Nanobody design against the FAD assembly factor SdhE

Target, SdhE from Gammaproteobacteria: MINPLRKAKLMWHCRRGMLELDLILIRFAESYLDTMTEKQVDTFDELLGCTDPELFSWLMGHAKPVDKELLEIVEFIKLHDKPGQVGHLR

Starting nanobody (VHH): QGQLVESGGGLVQPGGSLRLSCADAGDTDDALLSAWYRQAPGKERELVARILKFGPPDYADFVKGRFTISRDNAKSTLYLQMNSLKPEDTAMYYCARADVYDTDRLYWGQGTRVTVSA

Predicted starting complex, target first:
């Protein structure tokens, strides 16, 4: 389980000053940080270190990260922002 | 491209147990989600259980602790342990996978039939 001080710091970093981006990141973090492994939390922390244009582009579906670990967490965040999409037939 | 092949279905009495298997030939490291769905005659396909790369396994409310999803990465196999089976669990059971590269699409197996009757 994530250290509460680390969780609070990550929650503050989710606030980028862009309403759409902030809501996506905050909803994900509130739902999942407590159940993620330390490595997964490290990956989320790394994601929050990326630029706002990168985060926006990835989370709005305009591009994909090249790094596979970032790709995994970005795609997972997108699934939870739009929970009905997992389970659609191709 | 991965293929999903389910097995382990059959006829069982109420209260009995079955273990479903899903052989997954794809790269398991690319699986963001693996799941079991079921479809009873005349009904829509419904989620039974899913295992996510992030977070804990997730179960439909009707499972009520009776089923357990698990994955053996060494064998590339997804399992559904089904205990305390009821007649309403009678359905075709399908495994499904979403890859990280295309999360808008599920890959489906052909299904395995589970019949629960006295």
């Amino acid at each position: 389980m994530i250290n509460p001080l680390r969780k609070a710091k990550l929650m503050w970093h989710c606030r980028r000053g862009m309403l759409e981006l902030d809501l996506i990141l905050i909803r994900f973090a509130e739902s999942y940080l407590d159940t993620m492994t330390e490595k997964q939390v490290d990956t989320f922390d790394e994601l929050l270190g990326c630029t706002d244009p990168e985060l926006f582009s990835w989370l709005m579906g305009h591009a994909k990260p090249v790094d596979k670990e970032l790709l995994e967490i970005v795609e997972f965040i997108k699934l939870h922002d739009k929970p009905g999409q997992v389970g659609h037939l191709r | 491209q991965g293929q999903l092949v389910e097995s382990g279905g059959g006829l069982v009495q109420p209260g009995g147990s079955l273990r479903l298997s899903c052989a997954d030939a794809g790269d398991t490291d690319d699986a963001l989600l693996s799941a079991w769905y079921r479809q009873a005659p005349g009904k829509e396909r419904e989620l039974v259980a899913r295992i996510l790369k992030f977070g804990p396994p997730d179960y439909a409310d009707f499972v009520k602790g009776r089923f357990t999803i698990s994955r053996d990465n060494a064998k590339s196999t997804l399992y559904l342990q089904m205990n305390s089976l009821k007649p309403e669990d009678t359905a075709m059971y399908y495994c499904a996978r979403a890859d990280v590269y295309d999360t808008d699409r599920l890959y489906w197996g052909q299904g395995t039939r589970v019949t629960v009757s006295a």

The site on SdhE is mostly helical. It includes F28, S31, Y32, Q40 and much of the stretch from K68 to H80, along with loop residues T35, M36, Q85, V86, H88 and L89. Numbering is sequential along each chain and follows no antibody scheme. All structures and binding outcomes here are computer predictions, not measurements. Each variant is made from, and compared with, the best design so far, called the reference.

Variant 1, L52E in CDR2, is predicted to strengthen binding. The starting nanobody cannot be placed reliably on SdhE, whereas this variant settles with its E52 against target F76 and hydrogen-bonded to target H80. Leucine cannot form that side-chain bond, which may help fix the loop in place. This becomes the reference.

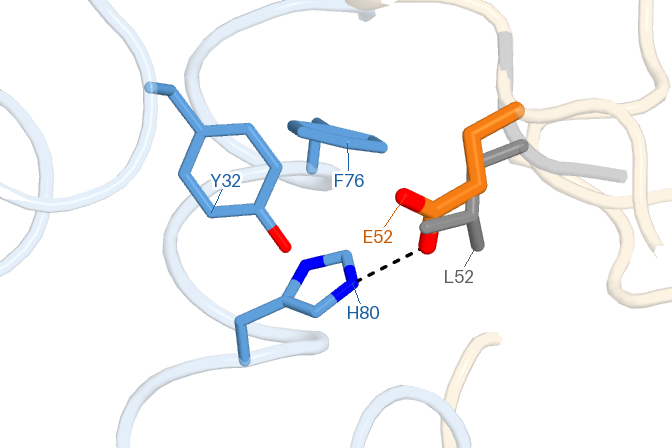
L52E beside target Y32, F76 and H80, with the old side chain gray, the new one orange and target residues blue. Only one of the repeated predictions is pictured each time, with dashes for its possible hydrogen bonds; the description keeps to bonds found in a majority of the models.

Variant 2, L32V+G55F+Y101T, is strongly disfavored by the calculation. In the reference, CDR1 residue L32 lies against target E72, E75 and F76, CDR2 residue G55 grazes target T35 and Q40, and CDR3 residue Y101 rests on target L71. The variant has no dependable placement. Shrinking two contacting side chains or crowding the glycine position could each be responsible.

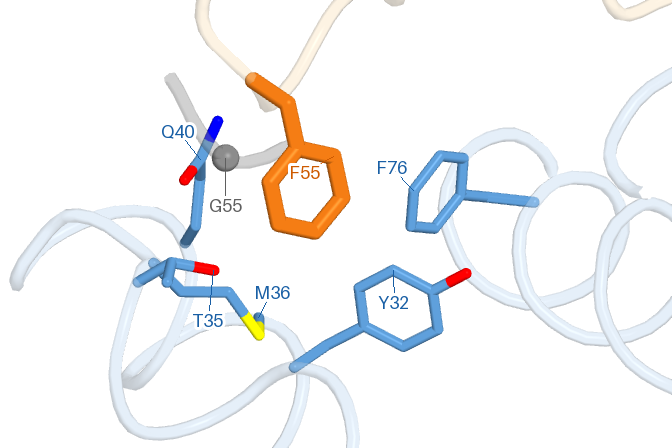
G55F with target Y32, T35, M36, Q40 and F76.

With variant 3, F54R in CDR2, predicted affinity falls sharply. Binder F54 sits among target Q40, E72, I73 and F76, and with arginine no convincing complex forms. Despite the nearby E72, this partly hydrophobic pocket probably suits a ring better than a flexible, charged chain.

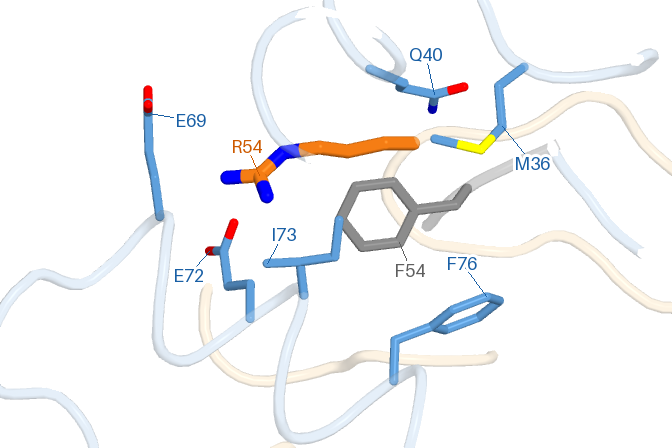
F54R laid onto the reference pose, with target M36, Q40, E69, E72, I73 and F76.

Variant 4, K53H in CDR2, is expected to be a much weaker binder. Binder K53 forms a salt bridge with target E72 and a backbone hydrogen bond to target Q40. Histidine is shorter and mostly neutral, so it probably cannot keep the charge pair, and the binding mode becomes uncertain.

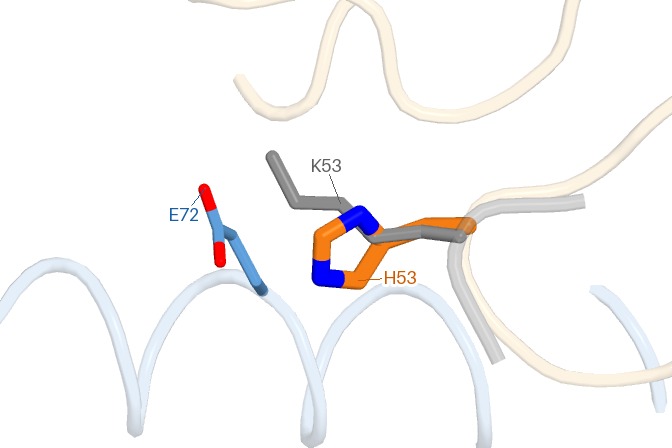
K53H with target E72.

Predicted binding is greatly reduced in variant 5, F54V+T103W+L106Y. Besides removing the ring at binder position 54, it enlarges two CDR3 residues: T103, which hydrogen-bonds to target E75 and contacts L79, and L106, which lies on target V86 and L89. No reliable arrangement remains, and the three effects cannot be separated.

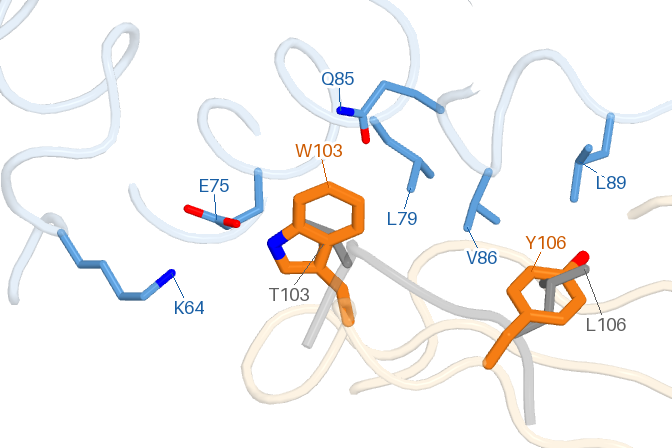
T103W and L106Y laid onto the reference pose, with target K64, E75, L79, Q85, V86 and L89.

Variant 6, L32I+L33F+D104S, is predicted to weaken binding. In the reference, binder L32 and L33 cover target E72, E75, F76 and L79, while D104 in CDR3 only brushes target Q85 and V86. Both CDR1 replacements stay hydrophobic, yet docking becomes uncertain. Shape may matter here, though the lost aspartate could also contribute.

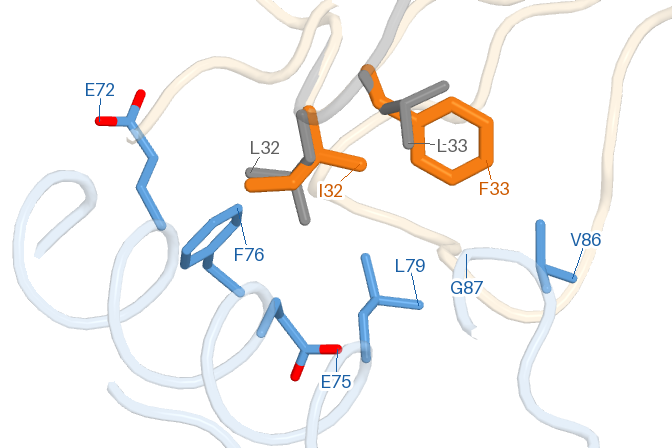
L32I and L33F with target E72, E75, F76, L79, V86 and G87.

The calculation disfavors variant 7, E52N. Binder E52 reaches target F76 and H80, while the asparagine version finds no clear position. Asparagine can hydrogen-bond but is shorter and uncharged. Together with the starting leucine, this suggests that glutamate's reach, charge or both are needed.

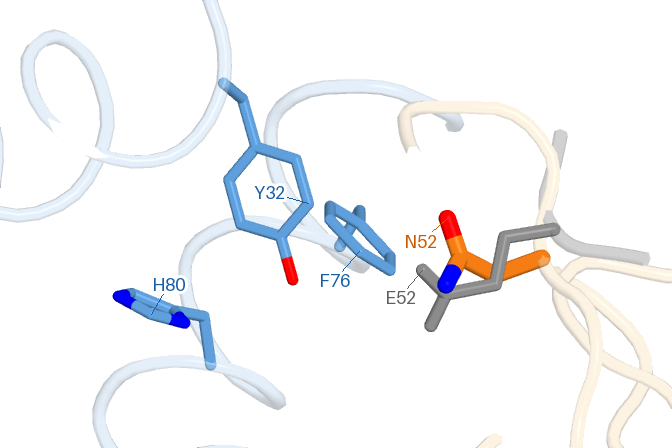
E52N with target Y32, F76 and H80.

Predicted affinity falls with variant 8, L32Y+P56Q+R105W, and by a wide margin. All three side chains grow: binder L32 against the target's E72 to F76 stretch, P56 in CDR2 against target T35, and R105 in CDR3 at the edge of target V86. Crowding is plausible, but there is no trustworthy structure to show where.

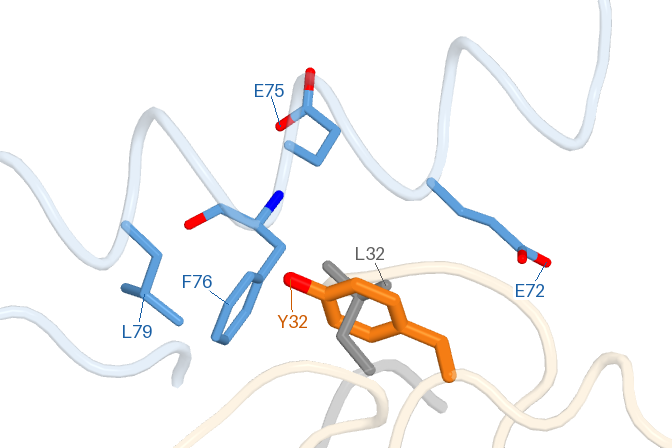
L32Y with target E72, E75, F76 and L79.

Variant 9, Y101E, is expected to be a weaker binder. It removes the ring that covers target L71, and the complex is no longer well defined. Glutamate might in principle pair with target K68, but the hydrophobic contact appears to be worth more.

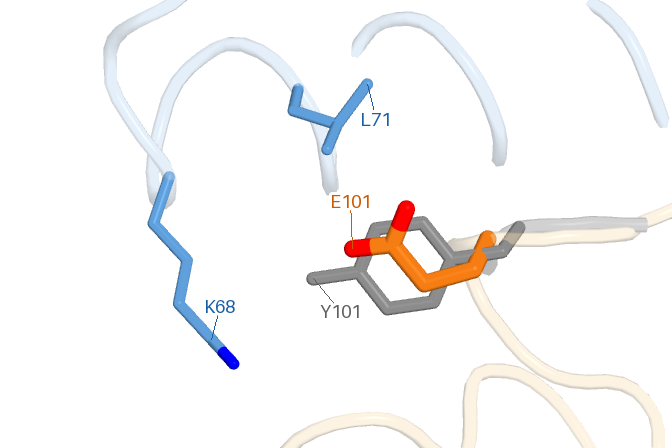
Y101E with target K68 and L71.

Predicted binding is improved in variant 10, L33I+P56G+Y59D. Binder I33 keeps the contact with target L79 and adds V86 and G87. In CDR2, G56 gives up proline's contact with target T35, and D59 comes lightly against target L89 and R90. Binder L47 shifts from target R90 to L89, where binder R50 joins it, and binder D30 ends up near the like-charged target E72. Broader contact with the target loop may explain the gain, though no mutation is isolated. All three carry forward.

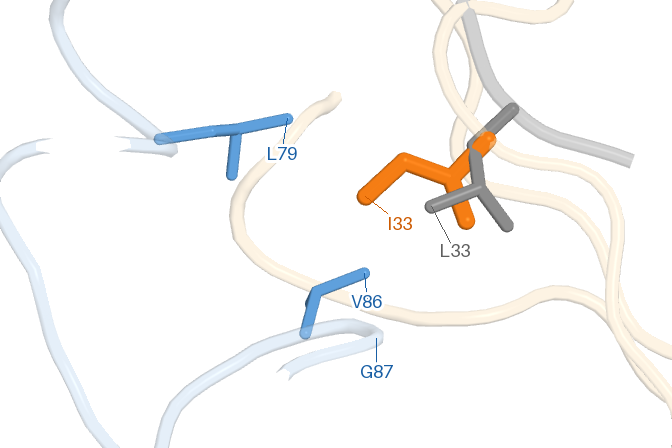
L33I with target L79, V86 and G87.

Variant 11, F54S+Y101F+T103P, is predicted to weaken binding severely. In the new reference, binder F54 also reaches target M36, binder Y101 lies on target K68 and L71, and binder T103 makes only glancing contacts. The variant cannot be docked with confidence. Serine would leave the pocket largely empty, but the missing tyrosine hydroxyl or a proline-constrained CDR3 may matter too.

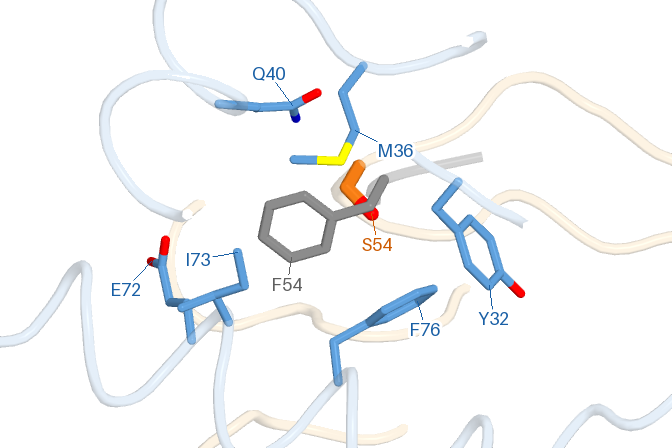
F54S laid onto the reference pose, with target Y32, M36, Q40, E72, I73 and F76.

Variant 12, F54L, is disfavored by the calculation. Leucine still meets target Q40, E72, I73 and F76, but loses M36 and the backbone hydrogen bond to T35. Binder L32 also loses target F76, and binder E52 its hydrogen bond to target Y32. Near target E72, added packing by binder K53 and separation from binder D30 apparently do not compensate. Hydrophobicity alone seems a poor substitute for a ring.

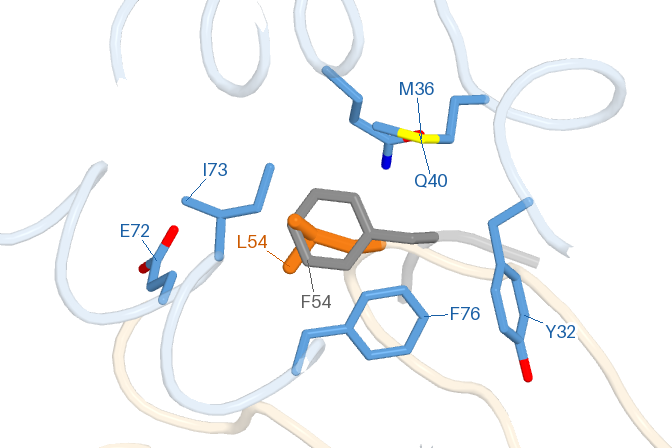
F54L with target Y32, M36, Q40, E72, I73 and F76.

With variant 13, D30N in CDR1, predicted affinity rises. Binder D30 forms a salt bridge with target K68 but lies close to the negative target E72. Neutral asparagine keeps a hydrogen bond to K68. Relief of repulsion probably outweighs both the lost salt bridge and a lost contact between binder I33 and target V86. The reference now includes N30.

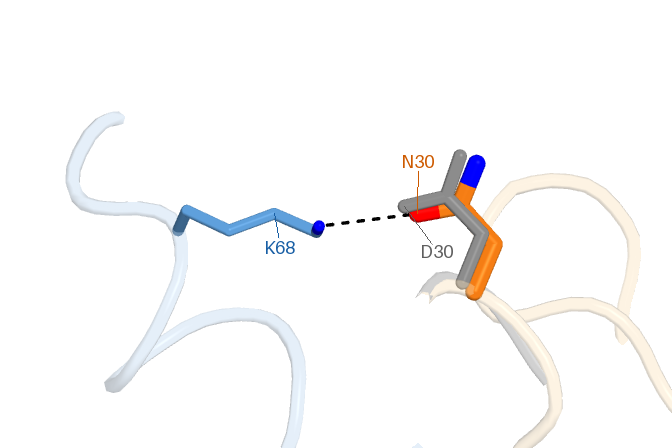
D30N with target K68.

Variant 14, A98V in CDR3, leaves predicted binding essentially unchanged. Alanine skims target L79, whereas valine rests on target V86. Hydrogen bonds also appear from binder Y37 to target H88 and from the binder G56 backbone to target T35. The contacts do not explain the lack of gain, and the reference keeps A98.

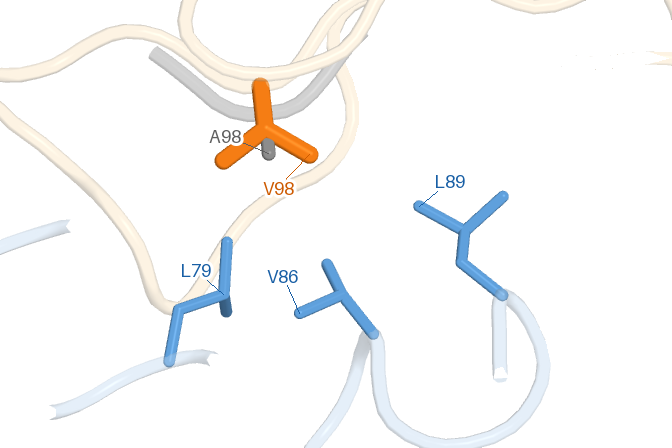
A98V with target L79, V86 and L89.

Variant 15, S34T+F54Y+A98V, is favored by the calculation. Binder Y54 gives up target E72 but adds F28, Y32 and a hydrogen bond to the I73 backbone. Binder T34 in CDR1 has no lasting target contact, and V98 has only light ones. Binder Y37 and L106 gain packing with target H88 and L89 respectively, and the binder G56 backbone bonds to target T35. A hydroxyl anchoring the ring is an attractive explanation, since A98V alone is neutral, but F54Y is not tested by itself. All three enter the reference.

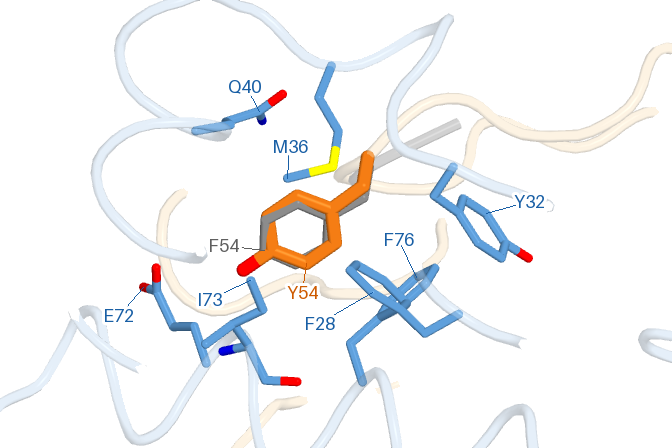
F54Y with target F28, Y32, M36, Q40, E72, I73 and F76.

Predicted affinity falls steeply in variant 16, Y54F+G56I+Y101E. Binder F54 loses target F28 and Y32 and both hydrogen bonds. Binder I56 leans on target T35 without glycine's backbone bond, and binder E101 leaves target K68 and L71 for a faint touch of K64. Binder L32, I33 and Y37 each lose a contact too. The result agrees with variant 9, but any of the mutations may contribute.

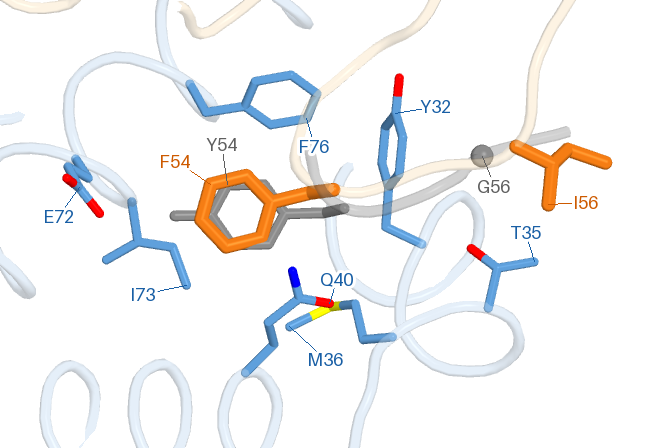
Y54F and G56I with target Y32, T35, M36, Q40, E72, I73 and F76.

The best design is variant 15, which carries D30N+L33I+S34T+L52E+F54Y+P56G+Y59D+A98V. It has a confidently modelled interface and is expected to be a far stronger binder than the start.

Final sequence: QGQLVESGGGLVQPGGSLRLSCADAGDTDNALITAWYRQAPGKERELVARIEKYGGPDDADFVKGRFTISRDNAKSTLYLQMNSLKPEDTAMYYCARVDVYDTDRLYWGQGTRVTVSA

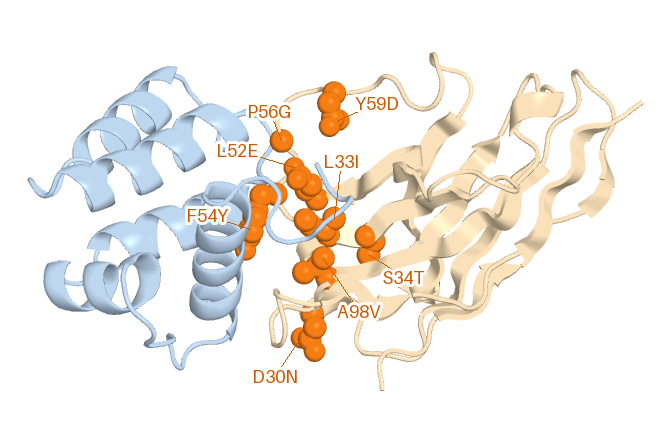
The final complex, with the target pale blue, the binder pale orange and side chains that differ from the start as orange spheres.

Against SdhE, the predictions favor a CDR2 with glutamate at 52 to hydrogen-bond with target Y32 and H80, lysine at 53 to pair with target E72, and an aromatic ring at 54. In the best design that ring is tyrosine, set among target F28, Y32, M36, I73 and F76.

Around this core, they favor hydrophobic cover: binder L32, I33, V100 and Y101 along the target's K68 to H80 stretch, and binder L106 with framework residues Y37 and L47 on the target loop from V86 to L89. Binder position 30 does better with a neutral hydrogen-bonding partner for target K68 than with an acid near target E72.

The single changes to avoid in the binder are leucine or asparagine at 52, histidine at 53, arginine or leucine at 54, and glutamate at 101. Bulkier residues at 32, 33, 55, 56, 103, 105 and 106 appear only in disfavored combinations, so the case against each is less certain.